# Designing a minibinder for a Treponema membrane protein

The target is a putative integral membrane protein from Treponema, and its sequence here may represent a single domain. The site is a largely helical surface, rich in aromatic and aliphatic side chains, with lysines at its edges.

Target sequence: MLKKILKWIPSIFIASCSFYLSSQEHLEHMPSFWNADKVVHFFCYSGFCFFTAFACNIKSYKKVWLPLLIISLWGISDEIHQSFVPGRSASVFDWMADTLGALLGALVYVKFVSLVSNWLKAKH

Starting binder, 83 residues: GIIERFAEIYIRPSEELRRYRRELERERDRAEDPEEREELEFDAEMIEILRRLSLAHLAFKLLLAGQGSPELIRRILRAAFAP

Predicted structure:
Amino acid sequence: MLKKILKWIPSIFIASCSFYLSSQEHLEHMPSFWNADKVVHFFCYSGFCFFTAFACNIKSYKKVWLPLLIISLWGISDEIHQSFVPGRSASVFDWMADTLGALLGALVYVKFVSLVSNWLKAKH
Amino acid sequence: GIIERFAEIYIRPSEELRRYRRELERERDRAEDPEEREELEFDAEMIEILRRLSLAHLAFKLLLAGQGSPELIRRILRAAFAP
């Protein structure tokens, strides 16, 4: 149904915010000790992929590859974009953290689908 | 801040999900197949839950970032949980 496109609204707004922040030389680099920036990237992409899995209507673990692929490709394009921003450099390790975070988000979404389904069955 | 502006802009598009949920509920009421009715009910509930989660997530991010007025946060939560 054409209305299924509306499920992309949360994911599109997250992507827009992410792109805007990645274009800013100052706001994208938070001070970090150790690997805190990787942890932030990991959890941000987890949320991003969670809502992307919702948009893709994923109901099983066998389908998590689809939202993961979409978000991983987004991460590659964002790294390419960053290579043109002064003072920024592309990093395969940032992309790897983003992709691992996205995997978690997709897996959590599928578990959430199961929990809601069981909850609805219990109410009847 | 920038996150505050995105939060203000998001409230209206998120209402389109509420309209879609209502449309699915009307379709559920017309469906005769019990399996189709169950699927439509699940889809409608998932849309509503995820709409509320996206708004709550925005409010939570504003609170953690120390951005957003109490009125904006109240508007977001009202949009998430008002009937």

Every structure and outcome here comes from computation, and none from experiment. Each step mutates the binder and compares the variant with the current lead, the best design so far.

## Step 1: Asp43Arg, Glu45Leu and Ile49Leu

Problem: What is the call on Asp43Arg, Glu45Leu and Ile49Leu: keep, cut or indifferent?

Solution: Cut; predicted binding worsens sharply. In the starting binder's second helix, Asp43 forms a salt bridge with target Lys59, Glu45 rests on target Leu120, and Ile49 meets target Phe112 and Val116. Arginine could repel that lysine, but the variant cannot be placed reliably, and no mutation can be blamed individually.

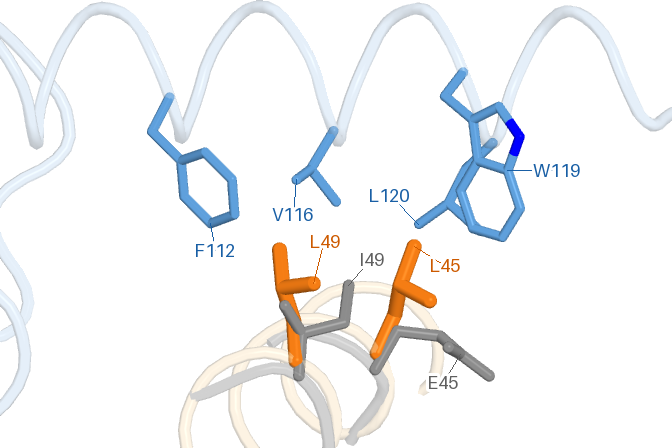
Ile49Leu and Glu45Leu are overlaid on the earlier pose near target Phe112, Val116, Trp119 and Leu120, with old side chains gray, new ones orange and target residues blue. Only one of the repeated predictions is pictured each time, with dashes for its possible hydrogen bonds; the text counts only contacts that most of the models share.

## Step 2: Tyr20Asp

Problem: Does Tyr20Asp push affinity up or down?

Solution: Down, and far down, in the prediction. Tyr20, in the binder's first helix, lies against target Lys3, Lys4, Leu6 and Lys7. With aspartate, no dependable binding arrangement emerges. A negative charge looks suitable among lysines, but this side chain may be too short to cover the surface.

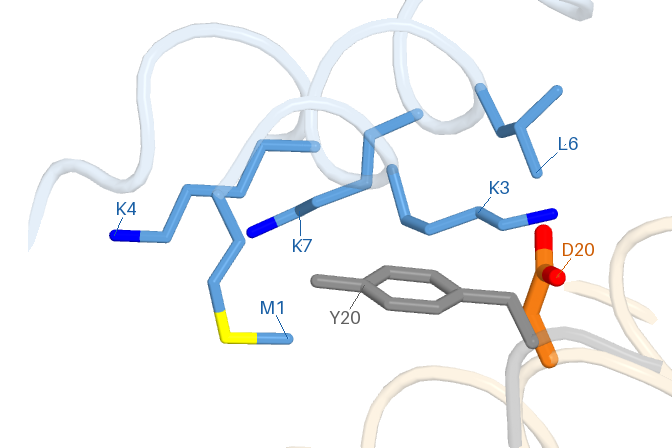
Tyr20Asp is overlaid on the earlier pose beside target Lys3, Lys4, Leu6 and Lys7.

## Step 3: Ser54Asp

Problem: Is the Ser54Asp variant worse at binding than the current lead?

Solution: Yes, it is predicted to be far worse. Ser54, in the binder's second helix, sits against target Pro10 and Phe51. The variant's position is uncertain, plausibly because burying a larger, charged group between these nonpolar residues is costly.

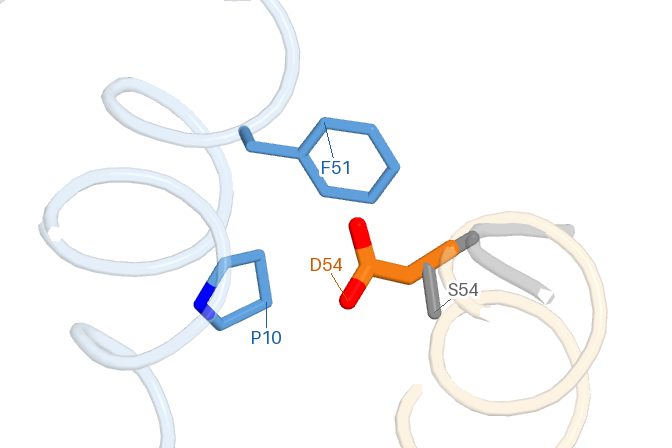
Ser54Asp is shown with target Pro10 and Phe51.

## Step 4: Lys61Met

Problem: Is Lys61Met likely to reinforce the interaction?

Solution: Yes, the model favors it. Lys61, in the binder's second helix, has no consistent partner, whereas methionine settles against target Val40, Phe43 and Cys44. An uncharged, flexible chain probably suits this greasy patch. Binder His57 also gains a hydrogen bond to the backbone of target Phe43, while binder Asp43 loses its salt bridge. This variant becomes the current lead.

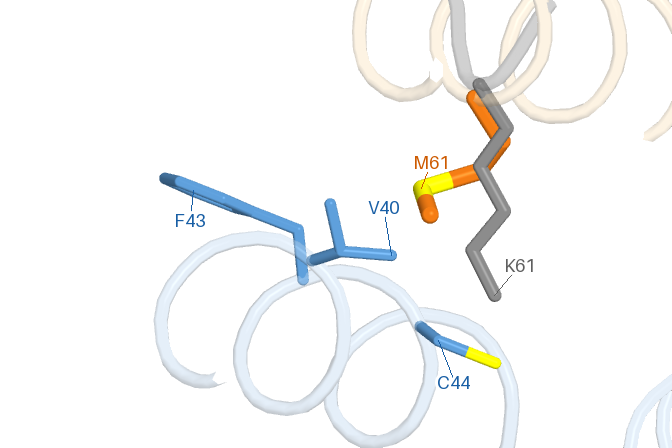
Lys61Met is shown near target Val40, Phe43 and Cys44, with the old binder overlaid on the new pose.

## Step 5: Tyr20Gln, Ala65Val and Gln67Met

Problem: Should Tyr20Gln, Ala65Val and Gln67Met be kept or cut, or do they make no difference?

Solution: Cut; computed binding is much weaker. In the current lead, Tyr20 covers target Lys3, Leu6 and Lys7, Ala65 grazes the target loop from Glu28 to Pro31, and the binder's loop residue Gln67 hydrogen bonds to the backbone of target Glu28. Methionine's side chain cannot donate that bond, but with no trustworthy pose the cause stays open.

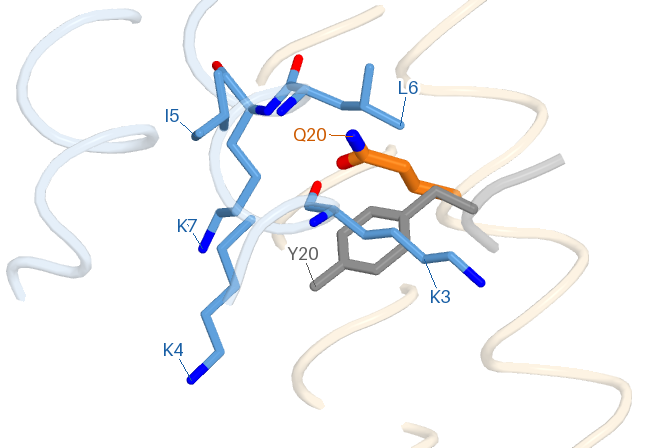
Tyr20Gln is overlaid on the earlier pose beside target Lys3, Leu6 and Lys7.

## Step 6: Phe6Leu, Tyr20Asp and Phe42Tyr

Problem: Which way do Phe6Leu, Tyr20Asp and Phe42Tyr move affinity?

Solution: Steeply down, according to the model. In the binder's first helix, Phe6 presses on target Phe13, Cys17 and Tyr20, while leucine only brushes Phe13 and Tyr20. Binder Asp20 scarcely reaches target Leu6. In the second helix, Tyr42 keeps target Val116 and Leu120 but loses Val113 and Ser117. Tyr20Asp is already damaging alone, so the other mutations' share is unclear.

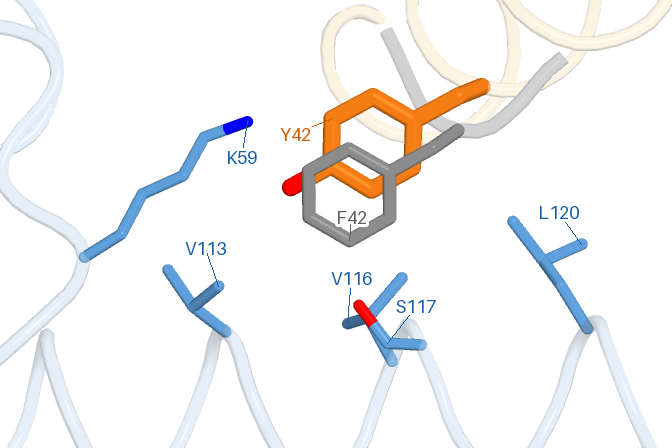
Phe42Tyr is shown with target Val113, Val116, Ser117 and Leu120.

## Step 7: Ala65Pro

Problem: Does the Ala65Pro variant bind less well than the current lead?

Solution: Yes, its predicted binding is worse. Binder Ala65's light touch on the target loop disappears, as does the hydrogen bond from binder His57 to target Phe43. Proline lacks a backbone amide hydrogen and may distort the end of the second helix, outweighing new contacts from binder Ile9 and Pro13 to target Phe13.

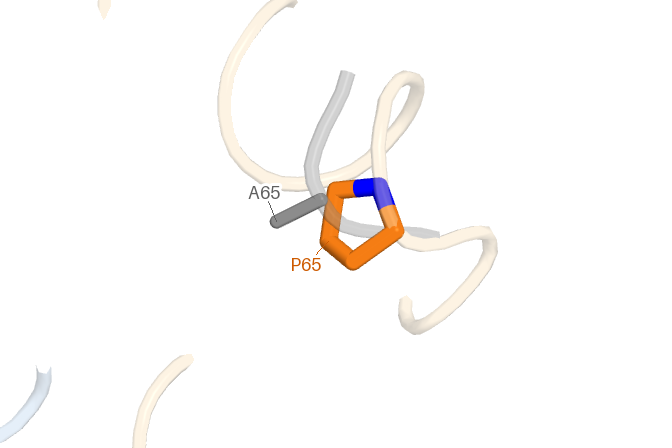
Ala65Pro is shown with the old binder overlaid on the new pose and no target residue near enough to draw.

## Step 8: Tyr20Glu, Leu50Met and Phe60Gly

Problem: Are Tyr20Glu, Leu50Met and Phe60Gly likely to strengthen the interaction?

Solution: Yes, it is expected to strengthen. Binder Glu20 retains target Lys3 and Leu6 but gives up Lys7. In the second helix, Met50 keeps leucine's partners, target Phe50, Phe51, Phe54 and Phe112, and adds Tyr109. Binder Gly60 largely vacates target Phe43, against which binder His57 now packs. Methionine may adapt well to the aromatic cluster, though the credit cannot be divided. All three mutations join the current lead.

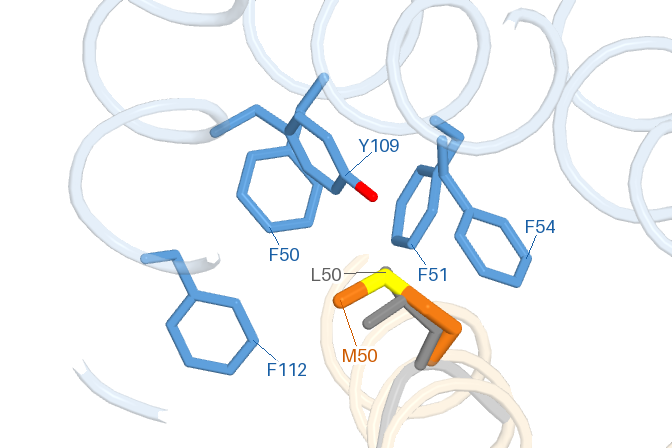
Leu50Met is shown among target Phe50, Phe51, Phe54, Tyr109 and Phe112.

## Step 9: Tyr10Gln, Leu58Thr and Gln67Met

Problem: What is the verdict on Tyr10Gln, Leu58Thr and Gln67Met: keep, cut or indifferent?

Solution: Cut; modelled binding worsens. Binder Tyr10 spans target Ile9, Pro10 and Phe13, but glutamine retains only Phe13. Binder Thr58 loses leucine's contact with that same ring. Binder Met67 finds target Leu21, which apparently does not make up for thinner hydrophobic coverage around target Phe13.

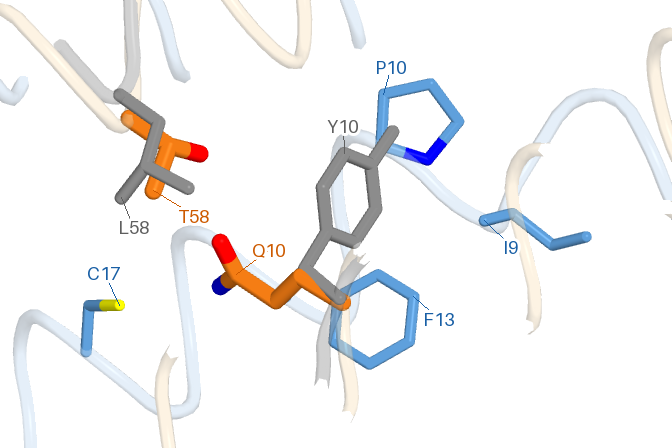
Tyr10Gln and Leu58Thr are shown with target Ile9, Pro10, Phe13 and Cys17.

## Step 10: Glu16Leu

Problem: Does Glu16Leu raise or lower affinity?

Solution: Neither, it seems from the prediction. Glu16, in the binder's first helix, skims target Leu6 and Ile9, and leucine packs against both. The closer hydrophobic contact brings no clear benefit, perhaps because it lies at the interface's edge. Glu16 stays.

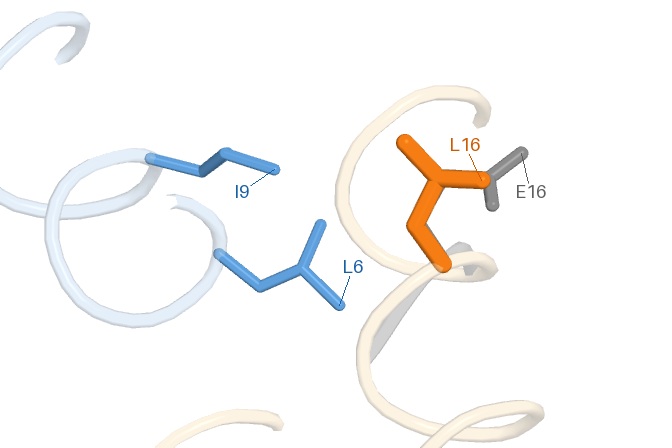
Glu16Leu is shown beside target Leu6 and Ile9.

## Step 11: Leu53Met

Problem: Is the Leu53Met variant a poorer binder than the current lead?

Solution: No, they are predicted to be comparable. From the binder's second helix, either side chain reaches target Phe50, Phe51 and Phe112. Similar size and hydrophobicity probably make them interchangeable here, and Leu53 remains.

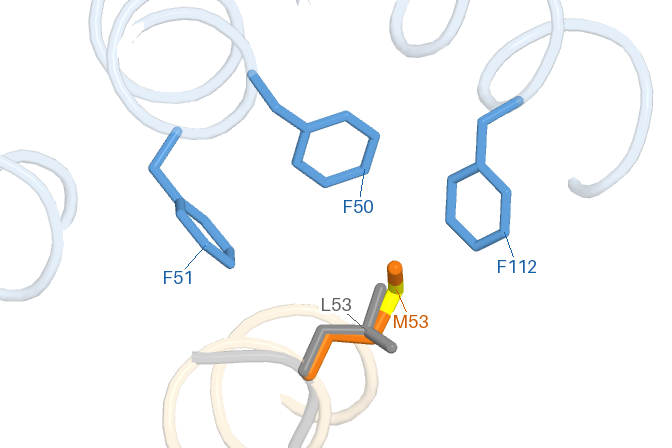
Leu53Met is shown with target Phe50, Phe51 and Phe112.

## Step 12: Pro13Ala

Problem: Is the interaction likely to be reinforced by Pro13Ala?

Solution: Yes, computed binding improves. Binder Pro13 only grazes target Ile9, whereas alanine rests on target Phe13. Replacing proline may let the first helix take a more regular shape. Some contacts shift: binder Phe6 trades target Tyr20 for Ser16, binder His57 gains target Cys44, and binder Met61 gains target Cys17. Ala13 is carried forward in the current lead.

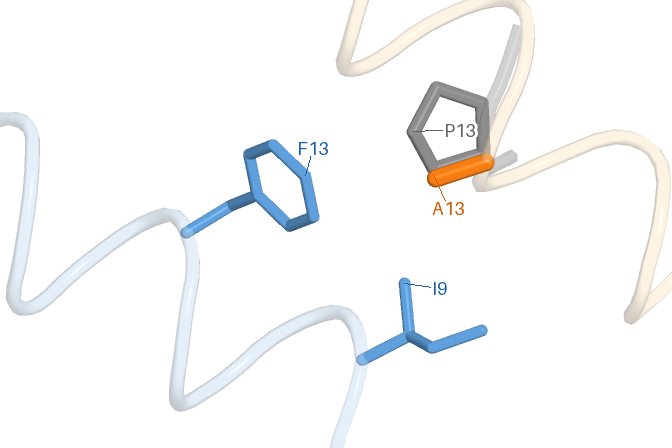
Pro13Ala is shown near target Ile9 and Phe13.

## Step 13: Arg12Ala, Glu38Ala and Met50Ala

Problem: Keep, cut or indifferent for Arg12Ala, Glu38Ala and Met50Ala?

Solution: Indifferent; predicted binding is flat. Binder position 12 has no steady partner either way, and position 38 loses only a faint touch on target Lys121. Binder Ala50 keeps target Phe51 and Phe54 but loses Phe50, Tyr109 and Phe112. Binder Leu53 picks up Phe112, which may compensate, though the contacts do not fully explain the tolerance. The current lead stands.

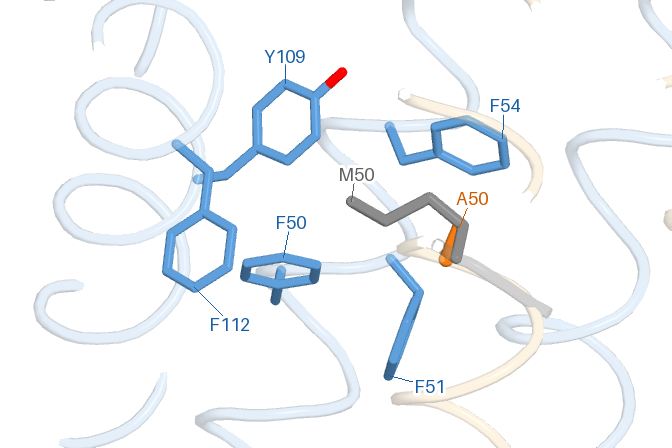
Met50Ala is shown among target Phe50, Phe51, Phe54, Tyr109 and Phe112.

## Step 14: Ser54Val

Problem: Does Ser54Val send affinity up or down?

Solution: Down by a large margin, the model says. Valine keeps serine's partners, target Pro10 and Phe51, and adds Phe13 and Ile14. However, binder Phe6 and Ile9 lose target Phe13, and binder Tyr10 loses target Pro10. The branched side chain may wedge the first helix away. Together with the aspartate result, this suggests that space is tight here.

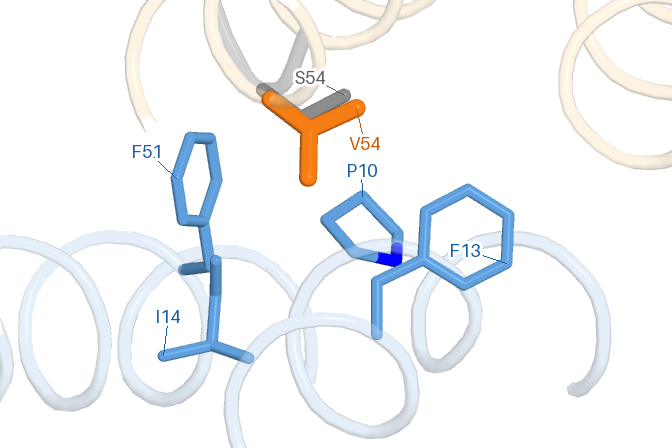
Ser54Val is shown with target Pro10, Phe13, Ile14 and Phe51.

## Step 15: Phe6Leu, Phe42His and Ser54Glu

Problem: Does the variant with Phe6Leu, Phe42His and Ser54Glu bind worse than the current lead?

Solution: Yes, far worse in the prediction. Binder Leu6 abandons target Phe13, Ser16 and Cys17 for Tyr20. Binder His42 hydrogen bonds to target Ser117 but loses Val116. Binder Glu54 puts bulk and charge against target Pro10 and Phe51. Earlier results make position 54 a suspect, although this step does not isolate it.

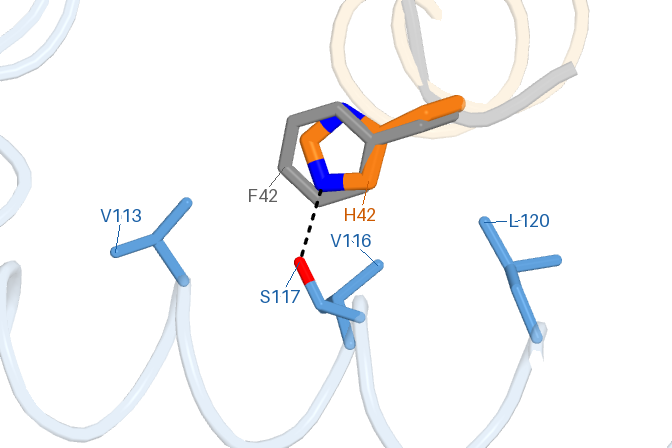
Phe42His is shown with target Val113, Val116, Ser117 and Leu120.

## Step 16: Glu20Asp

Problem: Is Glu20Asp likely to bolster the interaction?

Solution: No, it is expected to undermine it. At binder position 20, both acids touch target Lys3 and Leu6, so the contacts offer no explanation. Glutamate's extra methylene may give better reach, consistent with aspartate's poor showing in place of tyrosine. Glu20 stays.

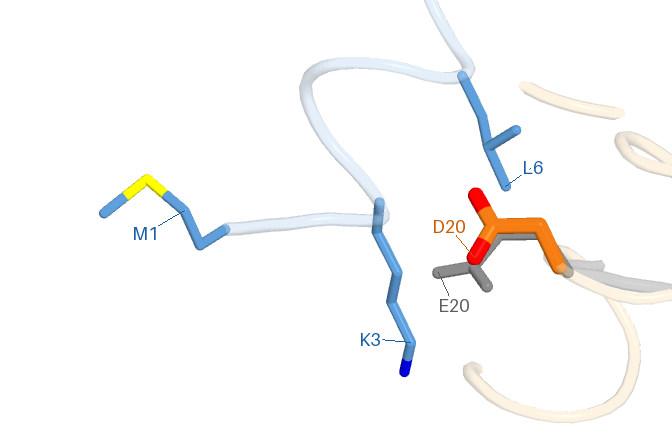
Glu20Asp is shown near target Met1, Lys3 and Leu6.

## Step 17: Glu16Asp

Problem: What is the call on Glu16Asp: keep, cut or indifferent?

Solution: Indifferent; modelled binding is about the same. Both acids merely brush target Leu6 and Ile9. Binder His57 loses its hydrogen bond, while binder Leu58 and Met61 gain target Cys17 and Ser18, respectively. As with leucine, position 16 appears permissive, and the current lead is unchanged.

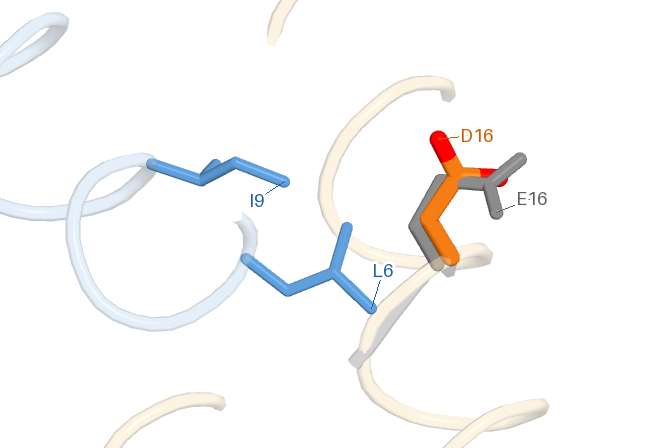
Glu16Asp is shown beside target Leu6 and Ile9.

## The resulting design

The best design comes from step 12 and carries Pro13Ala, Tyr20Glu, Leu50Met, Phe60Gly and Lys61Met. It is predicted to bind far better than the starting binder, with a confidently modelled interface.

Final sequence: GIIERFAEIYIRASEELRRERRELERERDRAEDPEEREELEFDAEMIEIMRRLSLAHLAGMLLLAGQGSPELIRRILRAAFAP

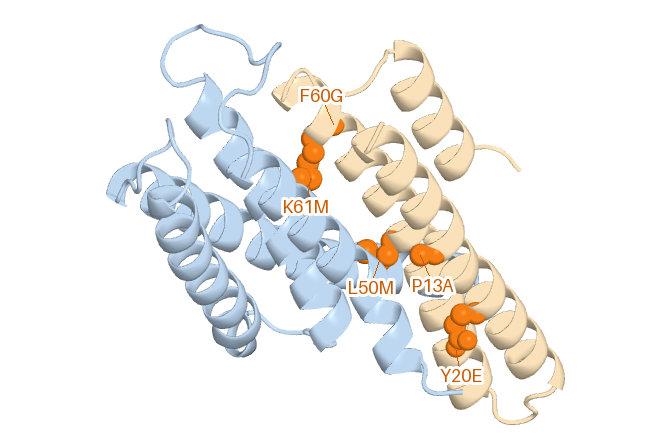
The whole final complex is shown with the target pale blue, the binder pale orange and side chains that differ from the start as orange spheres.

## What this target wants from a binder

The predictions favor broad hydrophobic coverage from two helices. In the first, binder Phe6, Ile9, Tyr10 and Ala13 gather around target Phe13, with alanine preferred to proline at 13. Binder position 20, beside target Lys3 and Leu6, appears to need reach: tyrosine and glutamate both serve in leads, and each outperforms aspartate.

In the second helix, binder Phe42, Met46, Ile49, Met50 and Leu53 cover the target's aromatic cluster and the stretch through Val116 and Leu120. Binder position 54 favors small serine, and position 61 favors methionine over lysine near target Phe43 and Cys44, where binder His57 also packs. Binder position 16 tolerates varied chemistry, 53 accepts leucine or methionine, and 50 accepts alanine in the combination tried.

The predictions argue against larger or charged residues at binder position 54, aspartate at 20 and proline at 65. Replacing the binder's rings at 6, 10 and 42 also fares poorly, though only alongside other mutations. An added contact is no guarantee of better predicted binding, especially when it displaces its neighbors.